The target is an XRE family transcriptional regulator from an unclassified Mesorhizobium.

Target sequence: MIDEFDLSQQRRAMFALQHERRRIAMPISDMELKSGVAMNSFYAWHGGLREPTLGCLVAVAQTLGFDIIMRRRKA

Starting antibody Fv, with the heavy chain (HC) and light chain (LC) each numbered sequentially: VH: QVQLVQSGAEVKKPGSSVKVSCKASGGIFRDDIISWVRQAPGQGLEWMGSISVLYGKANYAQKFQGRVTITADESTSTAYMELSSLRSEDTAVYYCAREGYYGFEHWGQGTLVTVSS VL: DIQMTQSPSSVSASVGDRVTITCRASQGIYDFLNWYQQKPGKAPKLLIYAANNLQSGVPSRFSGSGSGTDFTLTISSLQPEDFATYYCQQSLNWFTFGQGTKVEIK

Folding the sequences together gives this model.
Amino acid sequence: MIDEFDLSQQRRAMFALQHERRRIAMPISDMELKSGVAMNSFYAWHGGLREPTLGCLVAVAQTLGFDIIMRRRKA
Amino acid sequence: QVQLVQSGAEVKKPGSSVKVSCKASGGIFRDDIISWVRQAPGQGLEWMGSISVLYGKANYAQKFQGRVTITADESTSTAYMELSSLRSEDTAVYYCAREGYYGFEHWGQGTLVTVSS
Amino acid sequence: DIQMTQSPSSVSASVGDRVTITCRASQGIYDFLNWYQQKPGKAPKLLIYAANNLQSGVPSRFSGSGSGTDFTLTISSLQPEDFATYYCQQSLNWFTFGQGTKVEIK
Repeated sequence: MIDEFDLSQQRRAMFALQHERRRIAMPISDMELKSGVAMNSFYAWHGGLREPTLGCLVAVAQTLGFDIIMRRRKA
Repeated sequence: QVQLVQSGAEVKKPGSSVKVSCKASGGIFRDDIISWVRQAPGQGLEWMGSISVLYGKANYAQKFQGRVTITADESTSTAYMELSSLRSEDTAVYYCAREGYYGFEHWGQGTLVTVSS
Repeated sequence: DIQMTQSPSSVSASVGDRVTITCRASQGIYDFLNWYQQKPGKAPKLLIYAANNLQSGVPSRFSGSGSGTDFTLTISSLQPEDFATYYCQQSLNWFTFGQGTKVEIK
């Protein structure tokens, strides 16, 4: 199981979050309540129609057990 | 590396039940989501349901709600699909598949279930 | 349930031909659309995920496009090993497969 996802690959990261929701058997309604983010917004991030605000992305990620971290790049 | 090996073909009478097994190897089973897909002869693919192994929680396609039960046994790394009240139109090859991040990346070999009077 | 409709039901083509298969969802599914290939007697194989991403090991002659309700799988130059049945699958709300498109040798 992959524990880290590169957010520069936004679509892949969004699909990983959706897979994690299914893996932990979290209903859509629970994810909406806990994250405060409507699932239609989350799905739009996948299609590239909209980009998430940082706060919304953090809320969804933390609801699913992920943290968002800024890491110093290596040359 | 991930392998899904299913139980052998079965012949069943209408009104009975069938339970097909799917043994996983080459991974960490408790992290798996296992889906079941059937295909009647000459027909397309039909998703039946999925199970989160970690939580033991199954979700079913509406068509099969009430007739299908999907379970998992962590101690044997085996998922099961049981279909009850069998009818002739339930004759199909039944596949298990491991759900990846995007789709069904690994499939079992299929199990033919024949329902005949 | 989200219904998936494929066109055509079958296509007869020659090696080297460009083949286009379409898939239409009964409601918007963003880019939650996969394509599978299935050969007789074998389990399906994932080809394309998220509408237009090639699965590892899939030849570059396969491509996917579309979003929302209308999606296309294209094989740019058909090869002998590409004669198979192709299925689309929505993955937005659980899963639904299209009815399949059989690609046959002419």

All structures and outcomes described here are computed predictions, and none has been measured.

## Variant 1: LC N52D

LC Asn52, in CDR-L2, hydrogen bonds to target Arg11. Swapping it for aspartate is predicted to improve binding.

The hydrogen bond becomes a salt bridge, although LC Trp94 loses contact with target Arg22. Aspartate is nearly the same shape as asparagine, so it probably adds charge attraction without needing more room. This variant becomes the baseline.

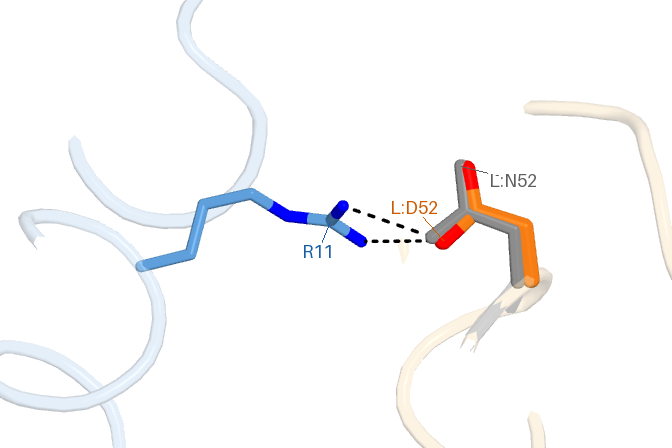
LC N52D beside target Arg11, with the old side chain gray, the new one orange and the target blue. Only one of the repeated predictions is pictured each time, with dashes for its possible hydrogen bonds; the text counts only contacts that most of the models share.

## Variant 2: LC Y30I and F32L

In CDR-L1, Tyr30 rests against target Tyr43 and Ala44, and Phe32 against target Phe15, Tyr43 and His46. With both rings replaced by branched aliphatic groups, predicted affinity decreases sharply.

LC Ile30 no longer reaches target Ala44, and LC Leu32 loses target Phe15. Hydrophobicity alone seems insufficient on this aromatic patch, though the two effects cannot be separated. The baseline stays.

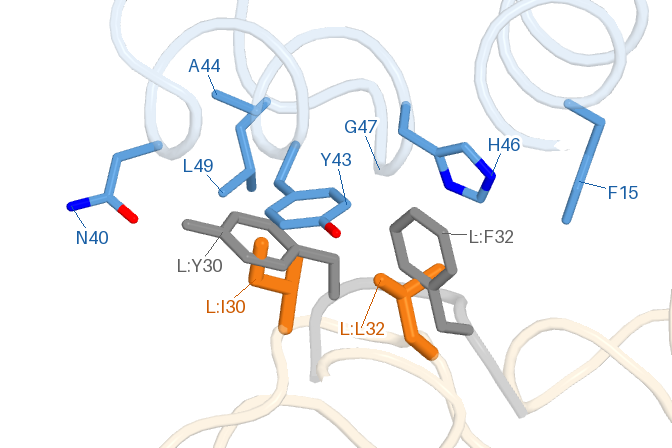
LC Y30I and F32L among target Phe15, Tyr43, Ala44 and His46.

## Variant 3: HC L54Q and Y101I

HC Leu54, in CDR-H2, only grazes target Arg23 and Ile24, while HC Tyr101, in CDR-H3, contacts target Ile2, Phe5, Ala16 and His19. The pair of swaps is predicted to strengthen binding.

HC Gln54 hydrogen bonds to target Arg23, and HC Ile101 settles against target Phe5, Phe15 and Ala16. A compact hydrocarbon may suit that nonpolar surface, but either swap could be responsible. Both enter the baseline.

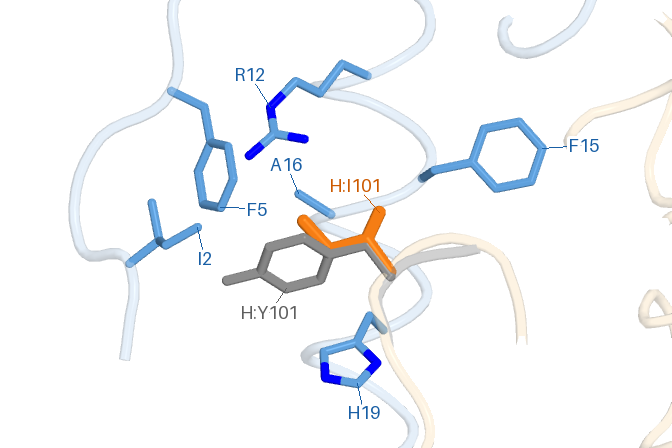
HC Y101I near target Ile2, Phe5, Phe15, Ala16 and His19.

## Variant 4: HC Q54L and LC Y30F

HC Gln54 hydrogen bonds to target Arg23, and LC Tyr30 now lies against target Tyr43, Ala44 and Leu49. Restoring the leucine and removing the tyrosine's hydroxyl leaves predicted affinity about the same.

LC Phe30 keeps all three contacts, while HC Leu54 gives up the hydrogen bond. Unless the effects cancel, neither that bond nor the hydroxyl matters much, which hints that HC Y101I drove the previous gain. Neither swap is kept.

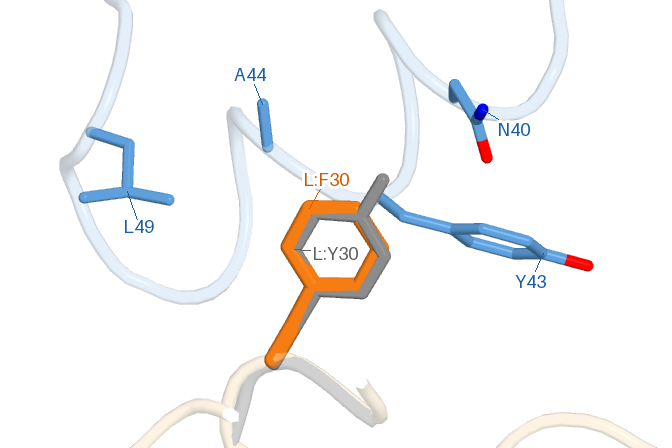
LC Y30F beside target Tyr43, Ala44 and Leu49.

## Variant 5: HC R30L and Y102E

HC Arg30, in CDR-H1, brushes target Arg23, and HC Tyr102, in CDR-H3, leans on target Arg12 and Phe15. Together the swaps are predicted to impair binding.

HC Leu30 remains peripheral. HC Glu102 forms a salt bridge with target Arg12 but loses target Phe15. An exposed ion pair may not repay the cost of stripping water from its charges, though the leucine could also contribute. The baseline is unchanged.

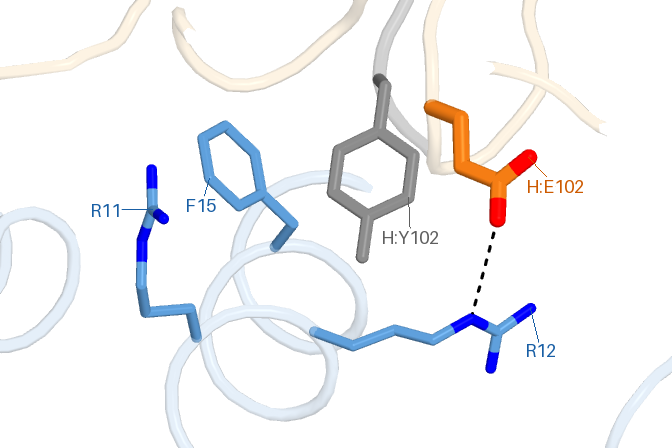
HC Y102E near target Arg12 and Phe15.

## Variant 6: HC D31S, E99D and Y102L

HC Asp31, in CDR-H1, and Glu99, in CDR-H3, form salt bridges with target Arg23 and Arg22, respectively. HC Tyr102 contacts target Arg12 and Phe15. With all three swapped, predicted affinity decreases.

HC Asp99 preserves its bridge, but HC Ser31 cannot, and HC Leu102 scarcely reaches either partner. The missing charge pair and looser packing are both plausible causes. The variant is dropped.

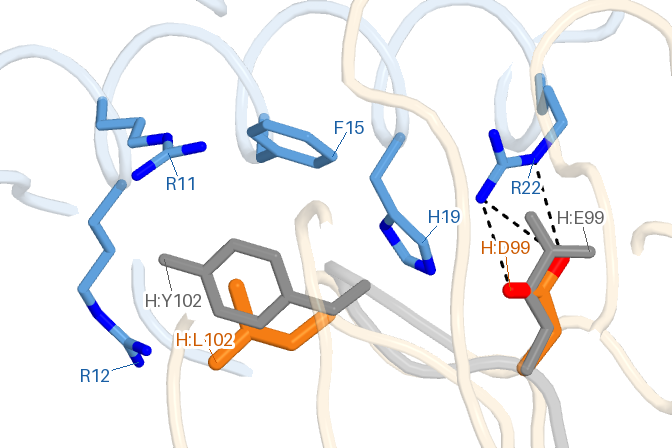
HC E99D and Y102L with target Arg12, Phe15, His19 and Arg22.

## Variant 7: HC Y55W, HC Y102P and LC L92V

HC Tyr55, in CDR-H2, lies against target Arg23 and Ile24, HC Tyr102 against target Arg12 and Phe15, and LC Leu92, in CDR-L3, against target Tyr43. This combination is predicted to weaken binding greatly.

HC Trp55 loses target Arg23 and HC Pro102 loses target Arg12, while LC Val92 keeps its partner. Proline restricts the backbone and may distort CDR-H3, but no swap is isolated. None is retained.

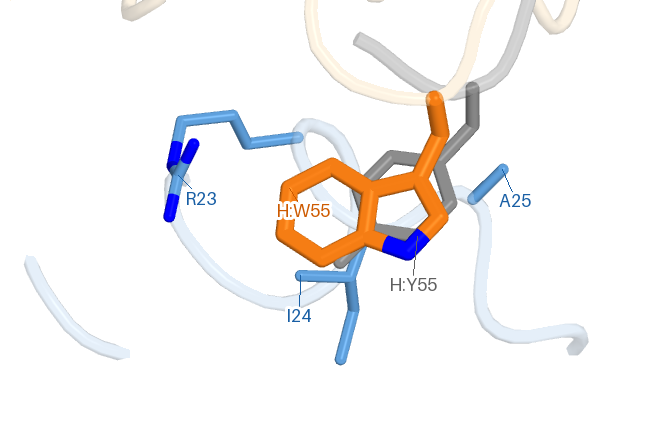
HC Y55W beside target Arg23, Ile24 and Ala25.

## Variant 8: LC W94D

LC Trp94, in CDR-L3, sits against target Arg22. An aspartate in its place makes no clear difference to predicted affinity.

LC Asp94 hardly contacts the arginine and forms no salt bridge, while HC Ser50 gains a hydrogen bond to it. The ring appears dispensable, or its loss is offset. The baseline keeps the tryptophan.

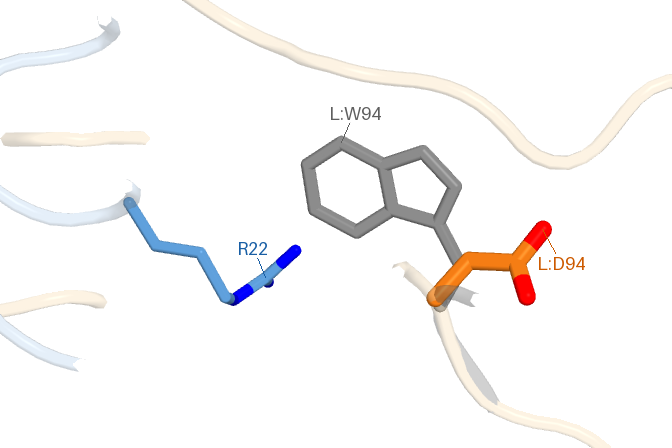
LC W94D next to target Arg22.

## Variant 9: HC G100D, HC Y102P and LC D52G

The backbone of HC Gly100, in CDR-H3, hydrogen bonds to target His19. HC Tyr102 contacts target Arg12 and Phe15, and LC Asp52 pairs with target Arg11. Predicted affinity decreases steeply when all three are swapped.

HC Asp100 loses the hydrogen bond, and neither HC Pro102 nor LC Gly52 holds a steady contact. New hydrogen bonds elsewhere apparently cannot compensate for disrupting CDR-H3 and removing a salt bridge. The baseline stands.

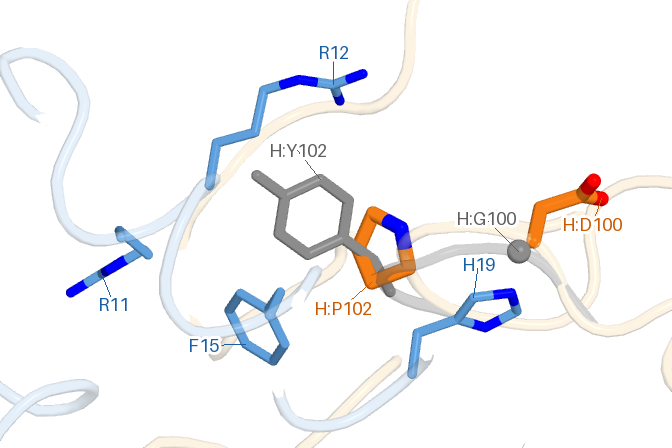
HC G100D and Y102P near target Arg12, Phe15 and His19.

## Variant 10: LC Y30P and A50R

LC Tyr30 covers target Tyr43, Ala44 and Leu49. LC Ala50, in CDR-L2, touches target Phe15 and makes a backbone hydrogen bond to target Arg11. These swaps are predicted to impair binding severely.

LC Pro30 makes only glancing contact, and LC Arg50 brings a positive charge close to target Arg11. Lost packing and repulsion may both contribute. The variant is set aside.

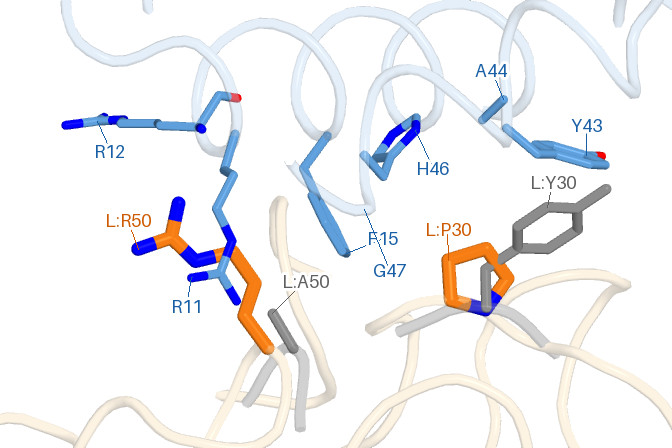
LC Y30P and A50R with target Arg11, Phe15, Tyr43 and Ala44.

## Variant 11: HC Q54L, LC D31N and LC N93S

HC Gln54 hydrogen bonds to target Arg23. LC Asp31, in CDR-L1, forms a salt bridge with target Arg11 and touches target Phe15 and His46. LC Asn93, in CDR-L3, has no lasting contact. With the three swaps, predicted affinity increases.

LC Asn31 trades the salt bridge for a hydrogen bond to the backbone of target His46. HC Leu54 again loses its hydrogen bond, and LC Ser93 stays clear of the target. The amide, which can donate a hydrogen bond as aspartate cannot, is a plausible but unconfirmed cause. All three carry forward.

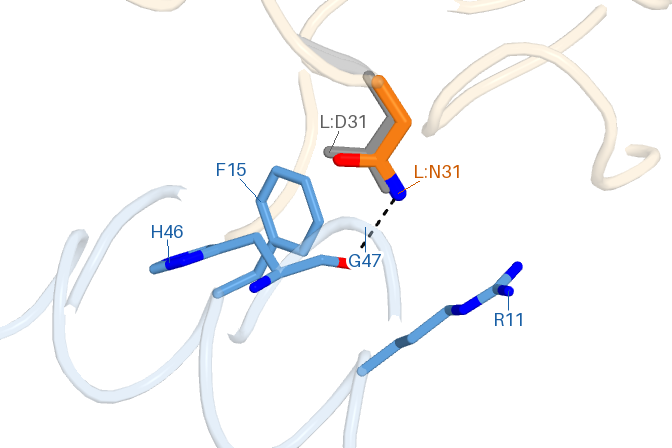
LC D31N among target Arg11, Phe15, His46 and Gly47.

## Variant 12: HC G100N and LC F32Y

HC Gly100 now only skims target His19, while LC Phe32 nestles among target Phe15, Tyr43 and His46. Enlarging both is predicted to weaken binding substantially.

The contacts do not explain this: LC Tyr32 keeps its partners and adds a hydrogen bond to target His46, and HC Asn100 remains marginal. The CDR-H3 backbone may need glycine, or the hydroxyl may be costly to bury. Both swaps are discarded.

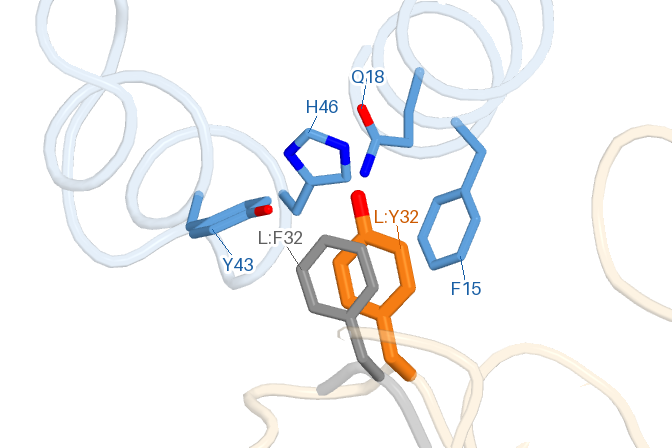
LC F32Y with target Phe15, Gln18, Tyr43 and His46.

## Variant 13: HC Y102Q and LC Y30W

HC Tyr102 rests on target Arg12 and Phe15, and LC Tyr30 on target Tyr43 and Ala44. Swapping both leaves predicted binding essentially unchanged.

HC Gln102 retains only a faint contact with target Arg12, while LC Trp30 extends to target Asn40. A gain may offset a loss, or the ring at HC 102 may matter less than earlier variants suggest. The baseline holds.

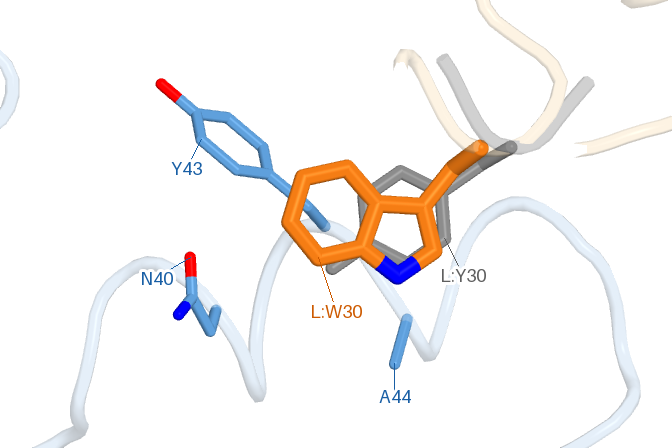
LC Y30W beside target Asn40, Tyr43 and Ala44.

## Variant 14: HC Y55W and LC S91R

HC Tyr55 touches target Ile24, and the backbone of LC Ser91, in CDR-L3, hydrogen bonds to target Arg22. After these swaps, predicted affinity decreases by a wide margin.

HC Trp55 adds a hydrogen bond to the target Ile24 backbone, but LC Arg91 loses its own, and HC Ile33 parts from target His19. A bulky cation may fit poorly near target Arg22, although HC Y55W also featured in an earlier large loss. Neither is adopted.

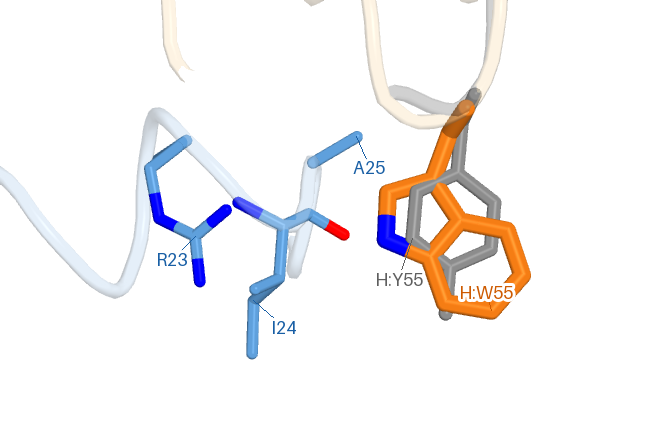
HC Y55W near target Arg23, Ile24 and Ala25.

## Variant 15: LC F32V

LC Phe32 contacts target Phe15, Tyr43 and His46. Valine here, as the only swap, is predicted to impair binding.

LC Val32 falls short of target Tyr43, and neighboring LC Asn31 loses both its contact with target Phe15 and its hydrogen bond to target His46. The phenyl ring probably fills this site and helps position the loop. It stays in the baseline.

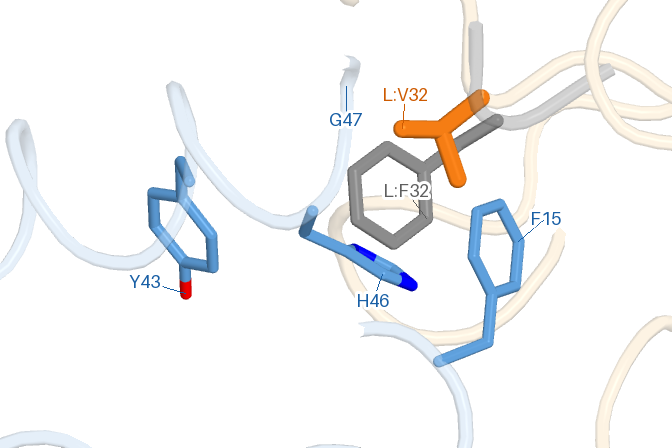
LC F32V among target Phe15, Tyr43 and His46.

## Variant 16: LC N53D and S91D

LC Asn53, in CDR-L2, makes no consistent target contact, and the LC Ser91 backbone hydrogen bonds to target Arg22. Aspartates at both positions are predicted to strengthen binding.

LC Asp53 joins LC Asp52 in pairing with target Arg11, while LC Asp91 has no steady partner. Hydrogen bonds also appear from HC Tyr102 to the target Arg12 backbone and from LC Tyr30 to target Asn40. The added salt bridge is the likeliest reason, though it is not tested alone. Both swaps join the baseline.

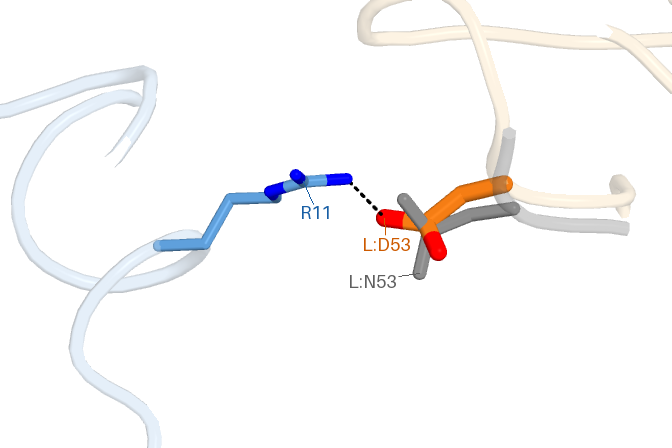
LC N53D beside target Arg11.

## Variant 17: HC D31Y and LC D52W

HC Asp31 touches target Met1 and pairs with target Arg23, while LC Asp52 pairs with target Arg11. When both acids become aromatic, predicted affinity decreases.

HC Tyr31 keeps only target Met1, and LC Trp52 lies against target Arg11 and Gly47. The new packing seems a poor exchange for the two salt bridges. The aspartates remain.

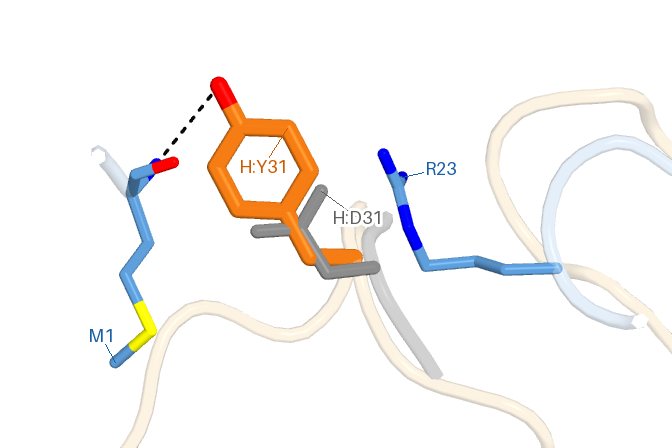
HC D31Y near target Met1 and Arg23.

## Variant 18: HC S52A and LC F32D

HC Ser52, in CDR-H2, hydrogen bonds to the target Arg23 backbone, and LC Phe32 occupies its site among target Phe15, Tyr43 and His46. The two swaps are predicted to weaken binding considerably.

HC Ala52 lacks the hydroxyl for that bond. LC Asp32 hydrogen bonds to target His46 but loses target Tyr43. A charge in this aromatic site is probably costly, and the missing hydroxyl may add to it. The baseline is retained.

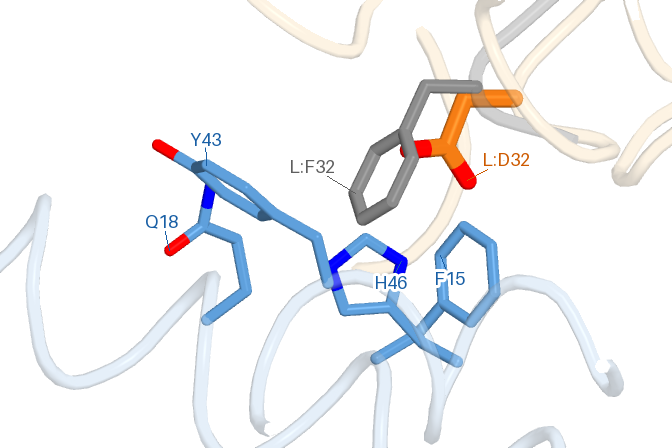
LC F32D with target Phe15, Gln18, Tyr43 and His46.

## The resulting design

The best design overall is variant 16, which differs from the start by HC Y101I and LC D31N, N52D, N53D, S91D and N93S. It is predicted to bind far more strongly than the starting antibody, with a confidently modelled interface.

Final sequence: VH: QVQLVQSGAEVKKPGSSVKVSCKASGGIFRDDIISWVRQAPGQGLEWMGSISVLYGKANYAQKFQGRVTITADESTSTAYMELSSLRSEDTAVYYCAREGIYGFEHWGQGTLVTVSS VL: DIQMTQSPSSVSASVGDRVTITCRASQGIYNFLNWYQQKPGKAPKLLIYAADDLQSGVPSRFSGSGSGTDFTLTISSLQPEDFATYYCQQDLSWFTFGQGTKVEIK

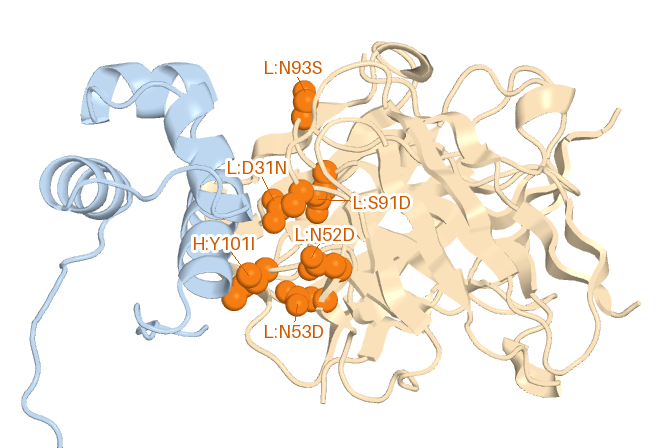
The final complex, with the target pale blue, the antibody pale orange and the side chains that differ from the start as orange spheres.

## What the predictions favor

The predictions favor well-placed acids opposite the target's arginines. Target Arg11 pairs with aspartates at LC 52, the one gain traced to a single swap, and LC 53. Target Arg22 and Arg23 pair with HC Glu99 and HC Asp31. Acids do not help everywhere: LC 94 gains nothing, HC Glu102 accompanies a loss, and the best design has a neutral amide at LC 31.

The target's nonpolar surfaces call for matching shapes. Phenylalanine at LC 32 suits target Phe15, Tyr43 and His46, and every variant replacing it fares worse. LC 30 appears to need an aromatic ring against target Tyr43 and Ala44, with some freedom in which one. Isoleucine at HC 101 fits target Phe5, Phe15 and Ala16, and tyrosine is a reasonable choice at HC 102, although glutamine is tolerated in one pairing.

On the weaker evidence of combined swaps, the predictions also favor keeping HC Gly100, Ser52 and Tyr55. They argue against proline at HC 102 or LC 30, and against arginine at LC 50 or 91, where it approaches the target's own positive charges.